# Substitutions at a nanobody interface with ArsD

The target is the arsenical resistance operon repressor ArsD from Lactobacillales, or possibly one domain of it: MINIIYYIKENDLPVFRSNEFEAFKVIHDKEYQKNYKLLKEIEFETIVQYVSEDNKNIKNKNVKVLLECNLDLLPIVTINEKIVCKKRILSLEELSELLDIGFSIQEDNL

The starting binder is a nanobody (VHH): QVQLVESGGGLVQAEGSLRLSCLVSGDTDSLLIMGWYRQAPGKQREFVARIIFDDGTKYADSVRGRFTISKDNSKKTLYLQMGSLQPEDTAVYYCRLLDGGTYWGQGTQVTVSS

The site on the target includes strand residues Ile79 and Lys82 through Lys86, a loop carrying Arg88 and Leu90, and a helix presenting Glu93, Glu94, Glu97 and Leu98. It thus offers hydrophobic surface, backbone hydrogen-bonding groups and both kinds of charge.

Numbering is sequential along each chain and follows no antibody scheme. Target residues are labeled as such, and all others belong to the binder. Each mutant is compared with its parent, the best design so far. All structures and binding outcomes here are predicted, not measured.

## Phe53→Val + Gly56→Arg + Asp99→Gln

This mutant far outperforms the starting design in silico and becomes the parent. Val53 keeps the phenylalanine's contact with target Ile79 and trades target Leu98 for target Lys82 and Val84. Arg56, unlike glycine, reaches target Ile2 and the backbone of target Leu98. Gln99 exchanges a salt bridge with target Arg88 for a hydrogen bond to the backbone of target Val84, and probably relieves repulsion from target Glu94. The three contributions cannot be separated.

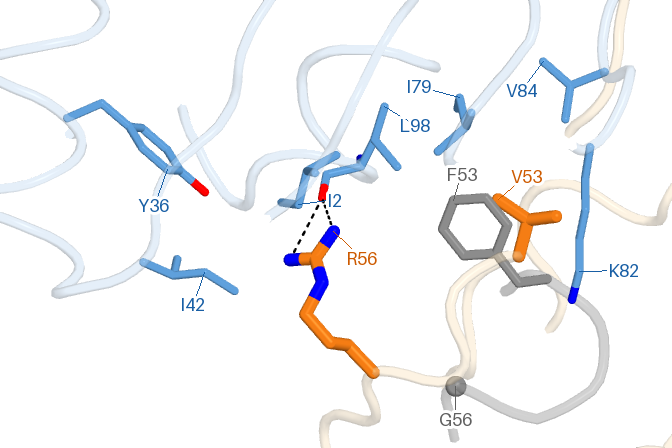
Phe53→Val and Gly56→Arg (old side chains gray, new orange) near target Ile2, Ile79, Val84 and Leu98 (blue). These views use one predicted model apiece and draw its polar contacts as dashes; some don't hold up in repeat predictions, and the text doesn't count them.

## Asp29→Thr + Val53→Ala + Leu98→Lys

Predicted affinity falls, and the parent is kept. Thr29 lacks the aspartate's salt bridge to target Lys86, and the smaller Ala53 touches only target Ile79. Lys98 pairs with target Glu97 but gives up leucine's packing against all three helix glutamates. The lost packing may outweigh the new charge pairs.

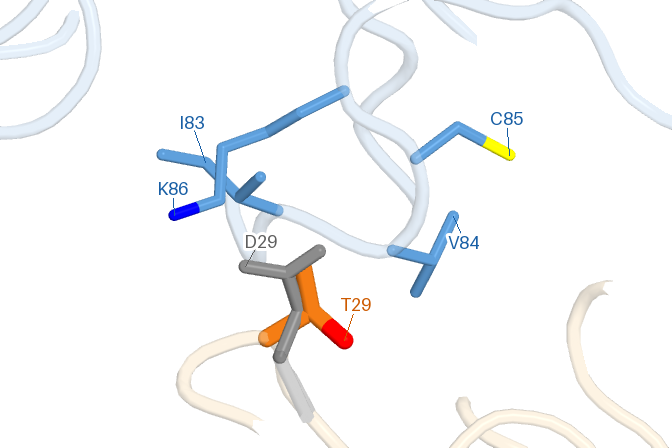
Asp29→Thr beside target Ile83, Val84 and Lys86.

## Leu32→Asp + Leu98→Gln + Gly100→Lys

The combination is computed to be strongly unfavorable and is discarded. No reliable pose emerges, so the new contacts are unknown. In the parent, Leu32 lies against target Val84, Leu90 and Glu94, where an aspartate would plausibly suffer both burial and repulsion.

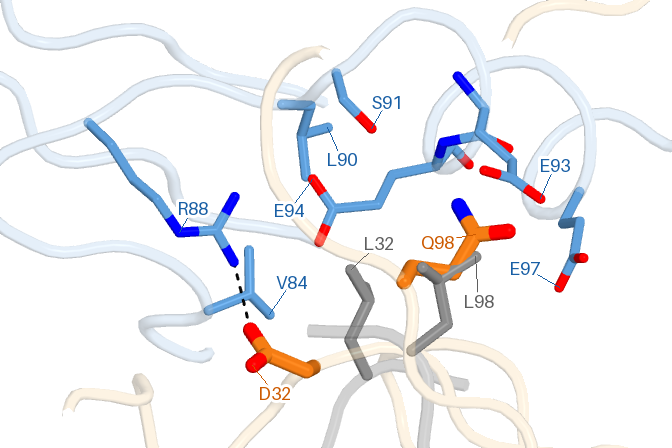
Leu32→Asp and Leu98→Gln with target Val84, Leu90, Glu93, Glu94 and Glu97.

## Ser30→Asp + Leu32→Trp

This pair is predicted to weaken binding greatly, so the parent stands. Asp30 loses serine's hydrogen bonds to the backbone of target Ile83. Trp32 extends leucine's contacts to target Ile79 and Leu98, but the wider reach apparently fails to compensate, and its bulk may itself displace CDR1.

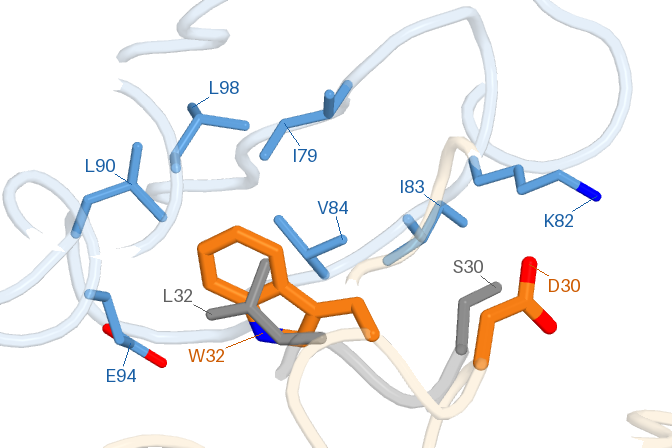
Leu32→Trp and Ser30→Asp with target Ile79, Ile83, Val84 and Leu90.

## Arg56→Pro + Gly100→Leu

The mutant underperforms by a wide margin in silico and is dropped. Pro56 loses arginine's contacts with target Ile2 and Leu98, while Leu100 keeps the backbone bond to target Glu94 and adds contact with target Arg88. Ser30 also loses its bonds to target Ile83, suggesting a disturbance that spreads to CDR1.

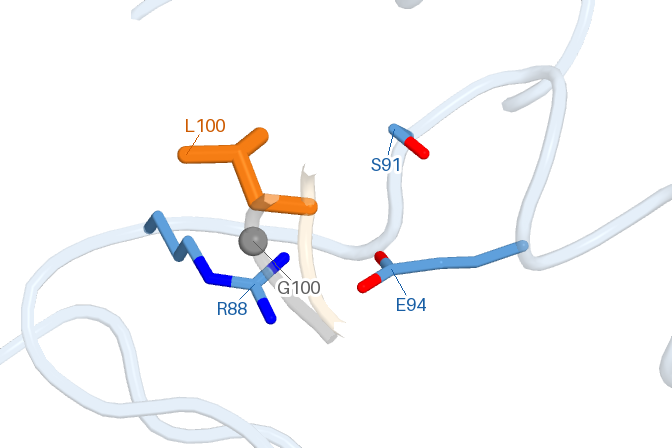
Gly100→Leu near target Arg88, Ser91 and Glu94.

## Leu32→Asn + Lys58→His

Predicted affinity falls sharply, and neither substitution is kept. Asn32 hydrogen-bonds to the backbone of target Val84 but no longer covers target Leu90 and Glu94. His58 touches target Asp100 without lysine's salt bridge, and Ser30 again loses its bonds to the strand. One new hydrogen bond seems a poor exchange for these losses.

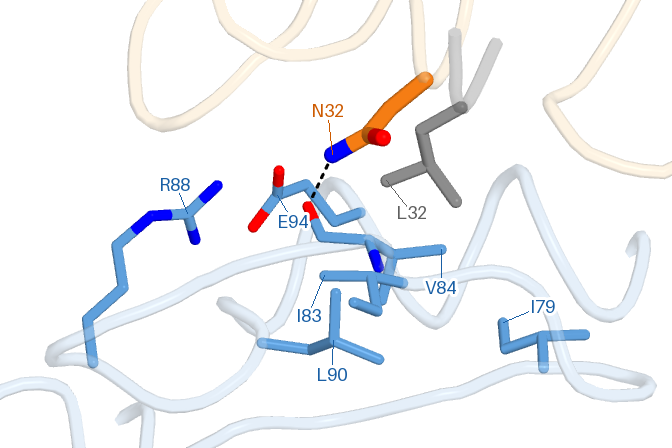
Leu32→Asn among target Val84, Leu90 and Glu94.

## Ser30→Asp + Val53→Trp + Gln99→Ile

These substitutions are computed to be highly unfavorable, leaving the parent in place. Asp30 and Ile99 forfeit the hydrogen bonds to the backbone of target Ile83 and Val84, respectively. Trp53, though larger than valine, loses contact with target Val84. All three appear to loosen the hold on the same strand.

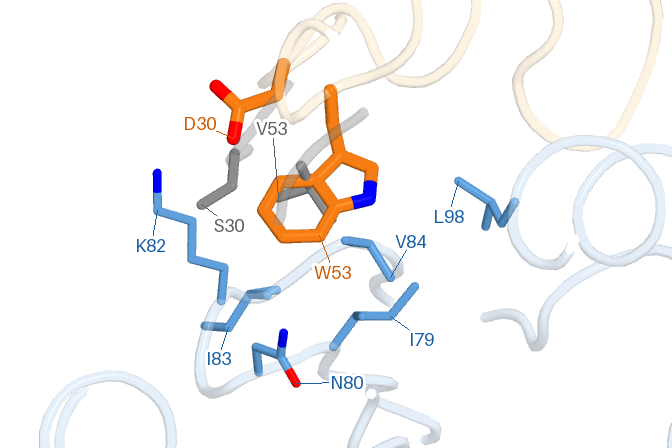
Val53→Trp and Ser30→Asp beside target Ile79, Lys82, Ile83 and Val84.

## Val53→Gly + Arg56→Ile + Arg96→His

Binding is predicted to weaken severely, and the mutant is set aside. The complex cannot be placed with confidence, so any explanation is tentative. Glycine removes the side chain that meets target Ile79 and Val84, and a short, mostly neutral histidine is unlikely to replace Arg96's salt bridges to target Glu93 and Glu97.

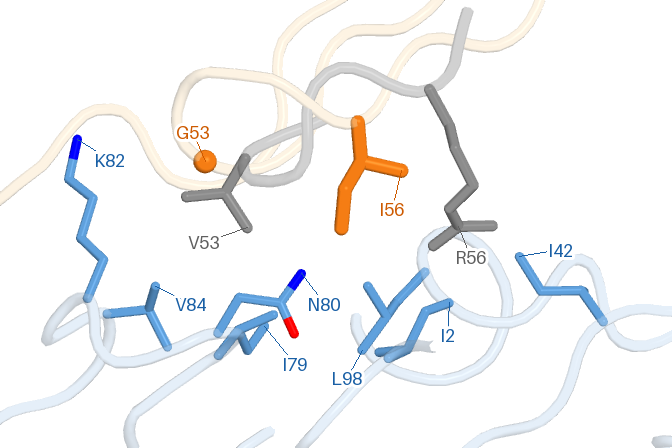
Arg56→Ile and Val53→Gly with target Ile2, Ile79, Val84 and Leu98.

## Ile52→Val + Asp54→Val

Predicted affinity rises, and this mutant becomes the parent. Val52 preserves isoleucine's contact with target Leu98. Val54 rests against target Ile2 and Asn80, which aspartate only grazes, so an uncharged side chain may suit this patch better. Elsewhere, Ile33 gains target Leu98 and Arg50 forms a salt bridge with target Glu97, while Arg56 leaves target Ile2 and Leu98. Neither substitution is tested alone.

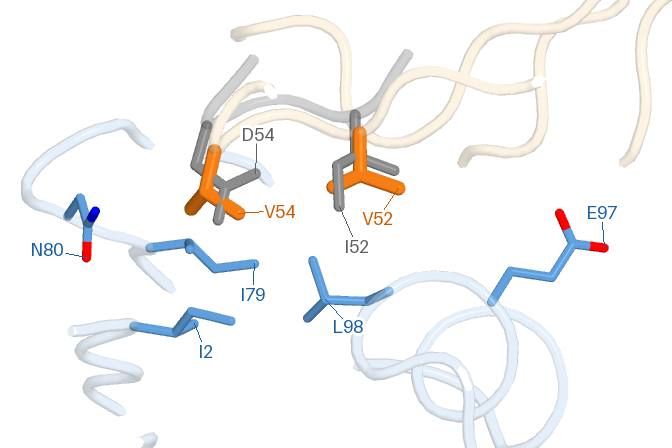
Asp54→Val and Ile52→Val near target Ile2, Asn80 and Leu98.

## Leu32→Tyr + Arg50→Lys + Val53→Ile

In silico, this mutant greatly underperforms the new parent and is not retained. Tyr32 hydrogen-bonds to target Glu94 but loses target Leu90. Lys50 keeps the salt bridge to target Glu97 but not the one to target Asp100. Ile53 shifts from target Lys82 and Val84 toward target Ile2 and Leu98, and Gln99 loses its bond to the strand, suggesting a poorer fit around target Val84.

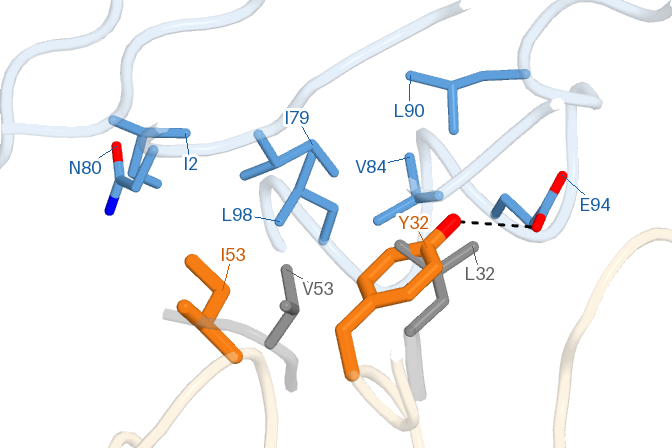
Leu32→Tyr and Val53→Ile with target Ile79, Val84, Leu90 and Glu94.

## Leu32→Gly + Arg50→Met + Val54→Leu

A steep fall in predicted affinity rules out this set. Gly32 makes none of leucine's contacts, neutral Met50 touches target Glu97 but forms no salt bridges, and Leu54 keeps target Asn80 while losing target Ile2. Asp29 and Ser30 also lose strand contacts, consistent with Leu32 helping to seat CDR1.

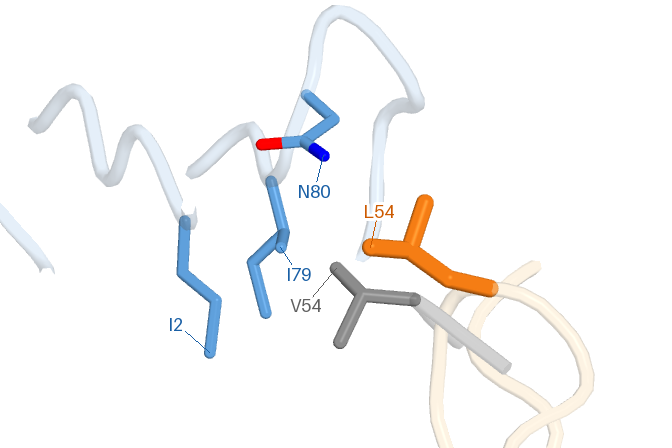
Val54→Leu beside target Ile2, Ile79 and Asn80.

## Asp29→Trp + Ile33→Arg

The pair is computed to be very unfavorable and is rejected. Without a dependable pose, contacts cannot explain the result. Tryptophan cannot reproduce Asp29's salt bridge to target Lys86, and arginine may fit poorly where Ile33 lies against the target helix, despite the nearby glutamates.

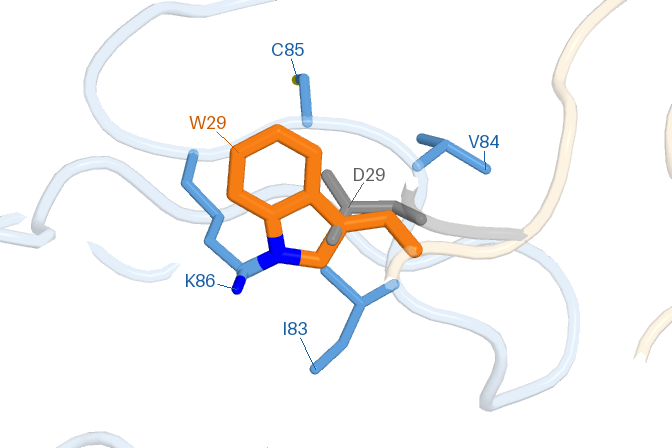
Asp29→Trp near target Ile83, Val84 and Lys86.

## Val52→Trp + Gly100→Trp

Together, the tryptophans are predicted to weaken binding greatly, and the parent remains. Trp52 keeps target Leu98 and bonds to the backbone of target Glu97, while Trp100 adds contact with target Arg88. However, Ile33 loses target Glu94 and Arg50 loses target Glu97, so the added bulk may disrupt the fit along the helix.

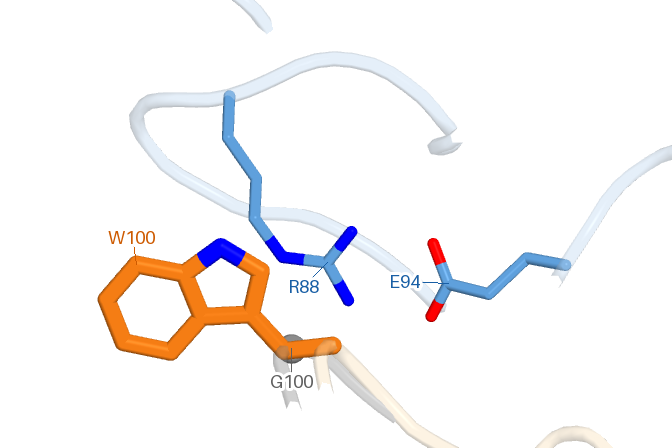
Gly100→Trp with target Arg88 and Glu94.

## Val52→Thr + Arg56→Gly

Predicted affinity is essentially unchanged, and the parent is kept. Thr52, similar in shape to valine, still meets target Leu98. Gly56 gives up arginine's hydrogen bond to target Tyr36 and its packing against target Ile42, which suggests that those contacts contribute little in this parent.

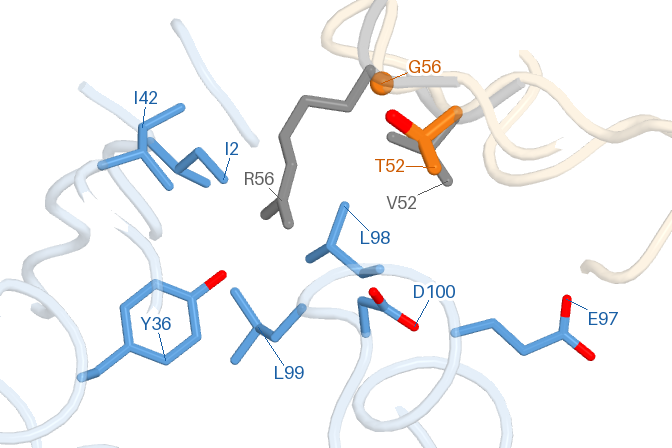
Arg56→Gly and Val52→Thr near target Tyr36, Ile42 and Leu98.

## Val52→Arg + Val54→Thr

This mutant roughly matches the parent in silico and does not replace it. Arg52 adds hydrogen bonds to the backbone of target Glu97 and Leu98 and a salt bridge with target Asp100, but Arg50 loses its own bridge to that aspartate. Thr54 retains target Ile2 and loses target Asn80. The gains and losses may cancel.

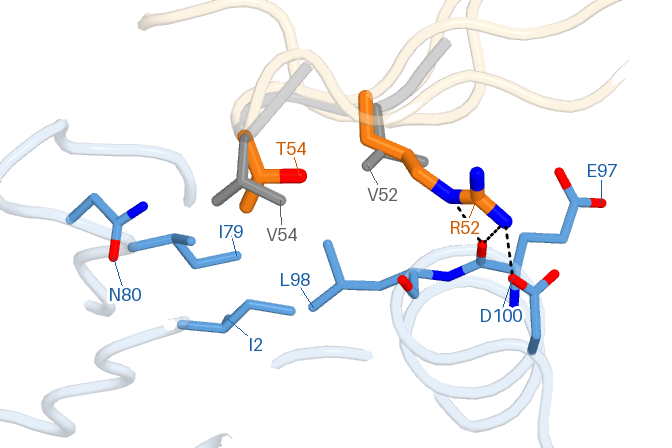
Val54→Thr and Val52→Arg with target Ile2, Asn80, Leu98 and Asp100.

## Ile33→Thr + Thr102→Ala

The substitutions are computed to be about neutral and are not carried forward. Thr33 keeps target Glu97 but loses target Glu94 and Leu98, and Arg50 loses its bridge to target Glu97. Ala102 removes only a marginal contact with target Glu93. The contacts do not explain why the losses along the helix cost so little.

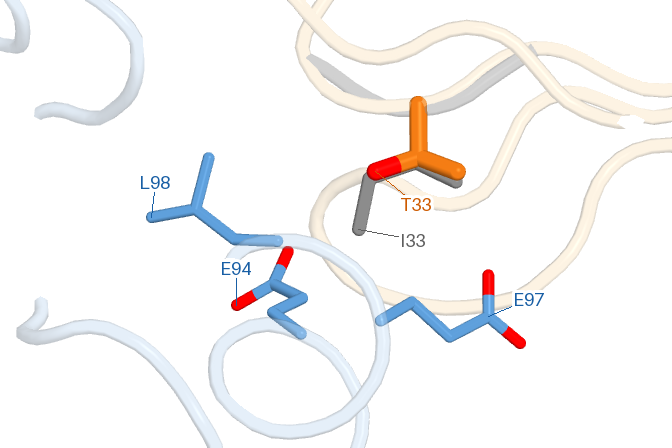
Ile33→Thr against target Glu94, Glu97 and Leu98.

## Final design

The best design carries Ile52→Val + Phe53→Val + Asp54→Val + Gly56→Arg + Asp99→Gln. It far outperforms the starting nanobody in silico, and its interface is predicted with confidence.

Its sequence is: QVQLVESGGGLVQAEGSLRLSCLVSGDTDSLLIMGWYRQAPGKQREFVARIVVVDRTKYADSVRGRFTISKDNSKKTLYLQMGSLQPEDTAVYYCRLLQGGTYWGQGTQVTVSS

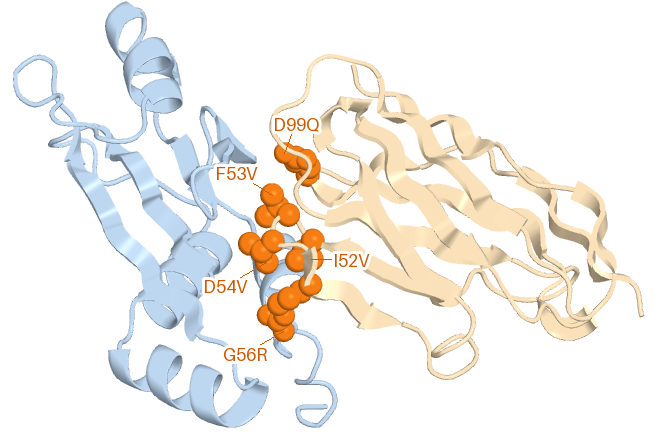
The final complex, with the target pale blue, the binder pale orange and side chains that differ from the start as orange spheres.

## What the predictions favor

Because every mutant combines substitutions, the preferences at single positions are inferences. Along the target strand, the predictions favor Ser30 and Gln99 hydrogen-bonding to the backbone, and an acidic Asp29 facing target Lys86. Around target Val84, they favor aliphatic side chains of the right size, Leu32 and Val53. Every mutant replacing either one underperforms in silico.

Against the target's acidic surface, the favored design places positive charges at Arg50, Lys58 and Arg96, with packing from Ile33 and Leu98. A compact, uncharged valine or threonine suits position 54. There appears to be room for threonine at 33, threonine or arginine at 52, glycine at 56 and alanine at 102.

The predictions argue against aspartate at 30, polar or aromatic residues at 32, a smaller or larger residue at 53, and large side chains in place of Gly100. Extra contacts are not expected to help when they cost the hydrogen bonds and close packing along the target strand.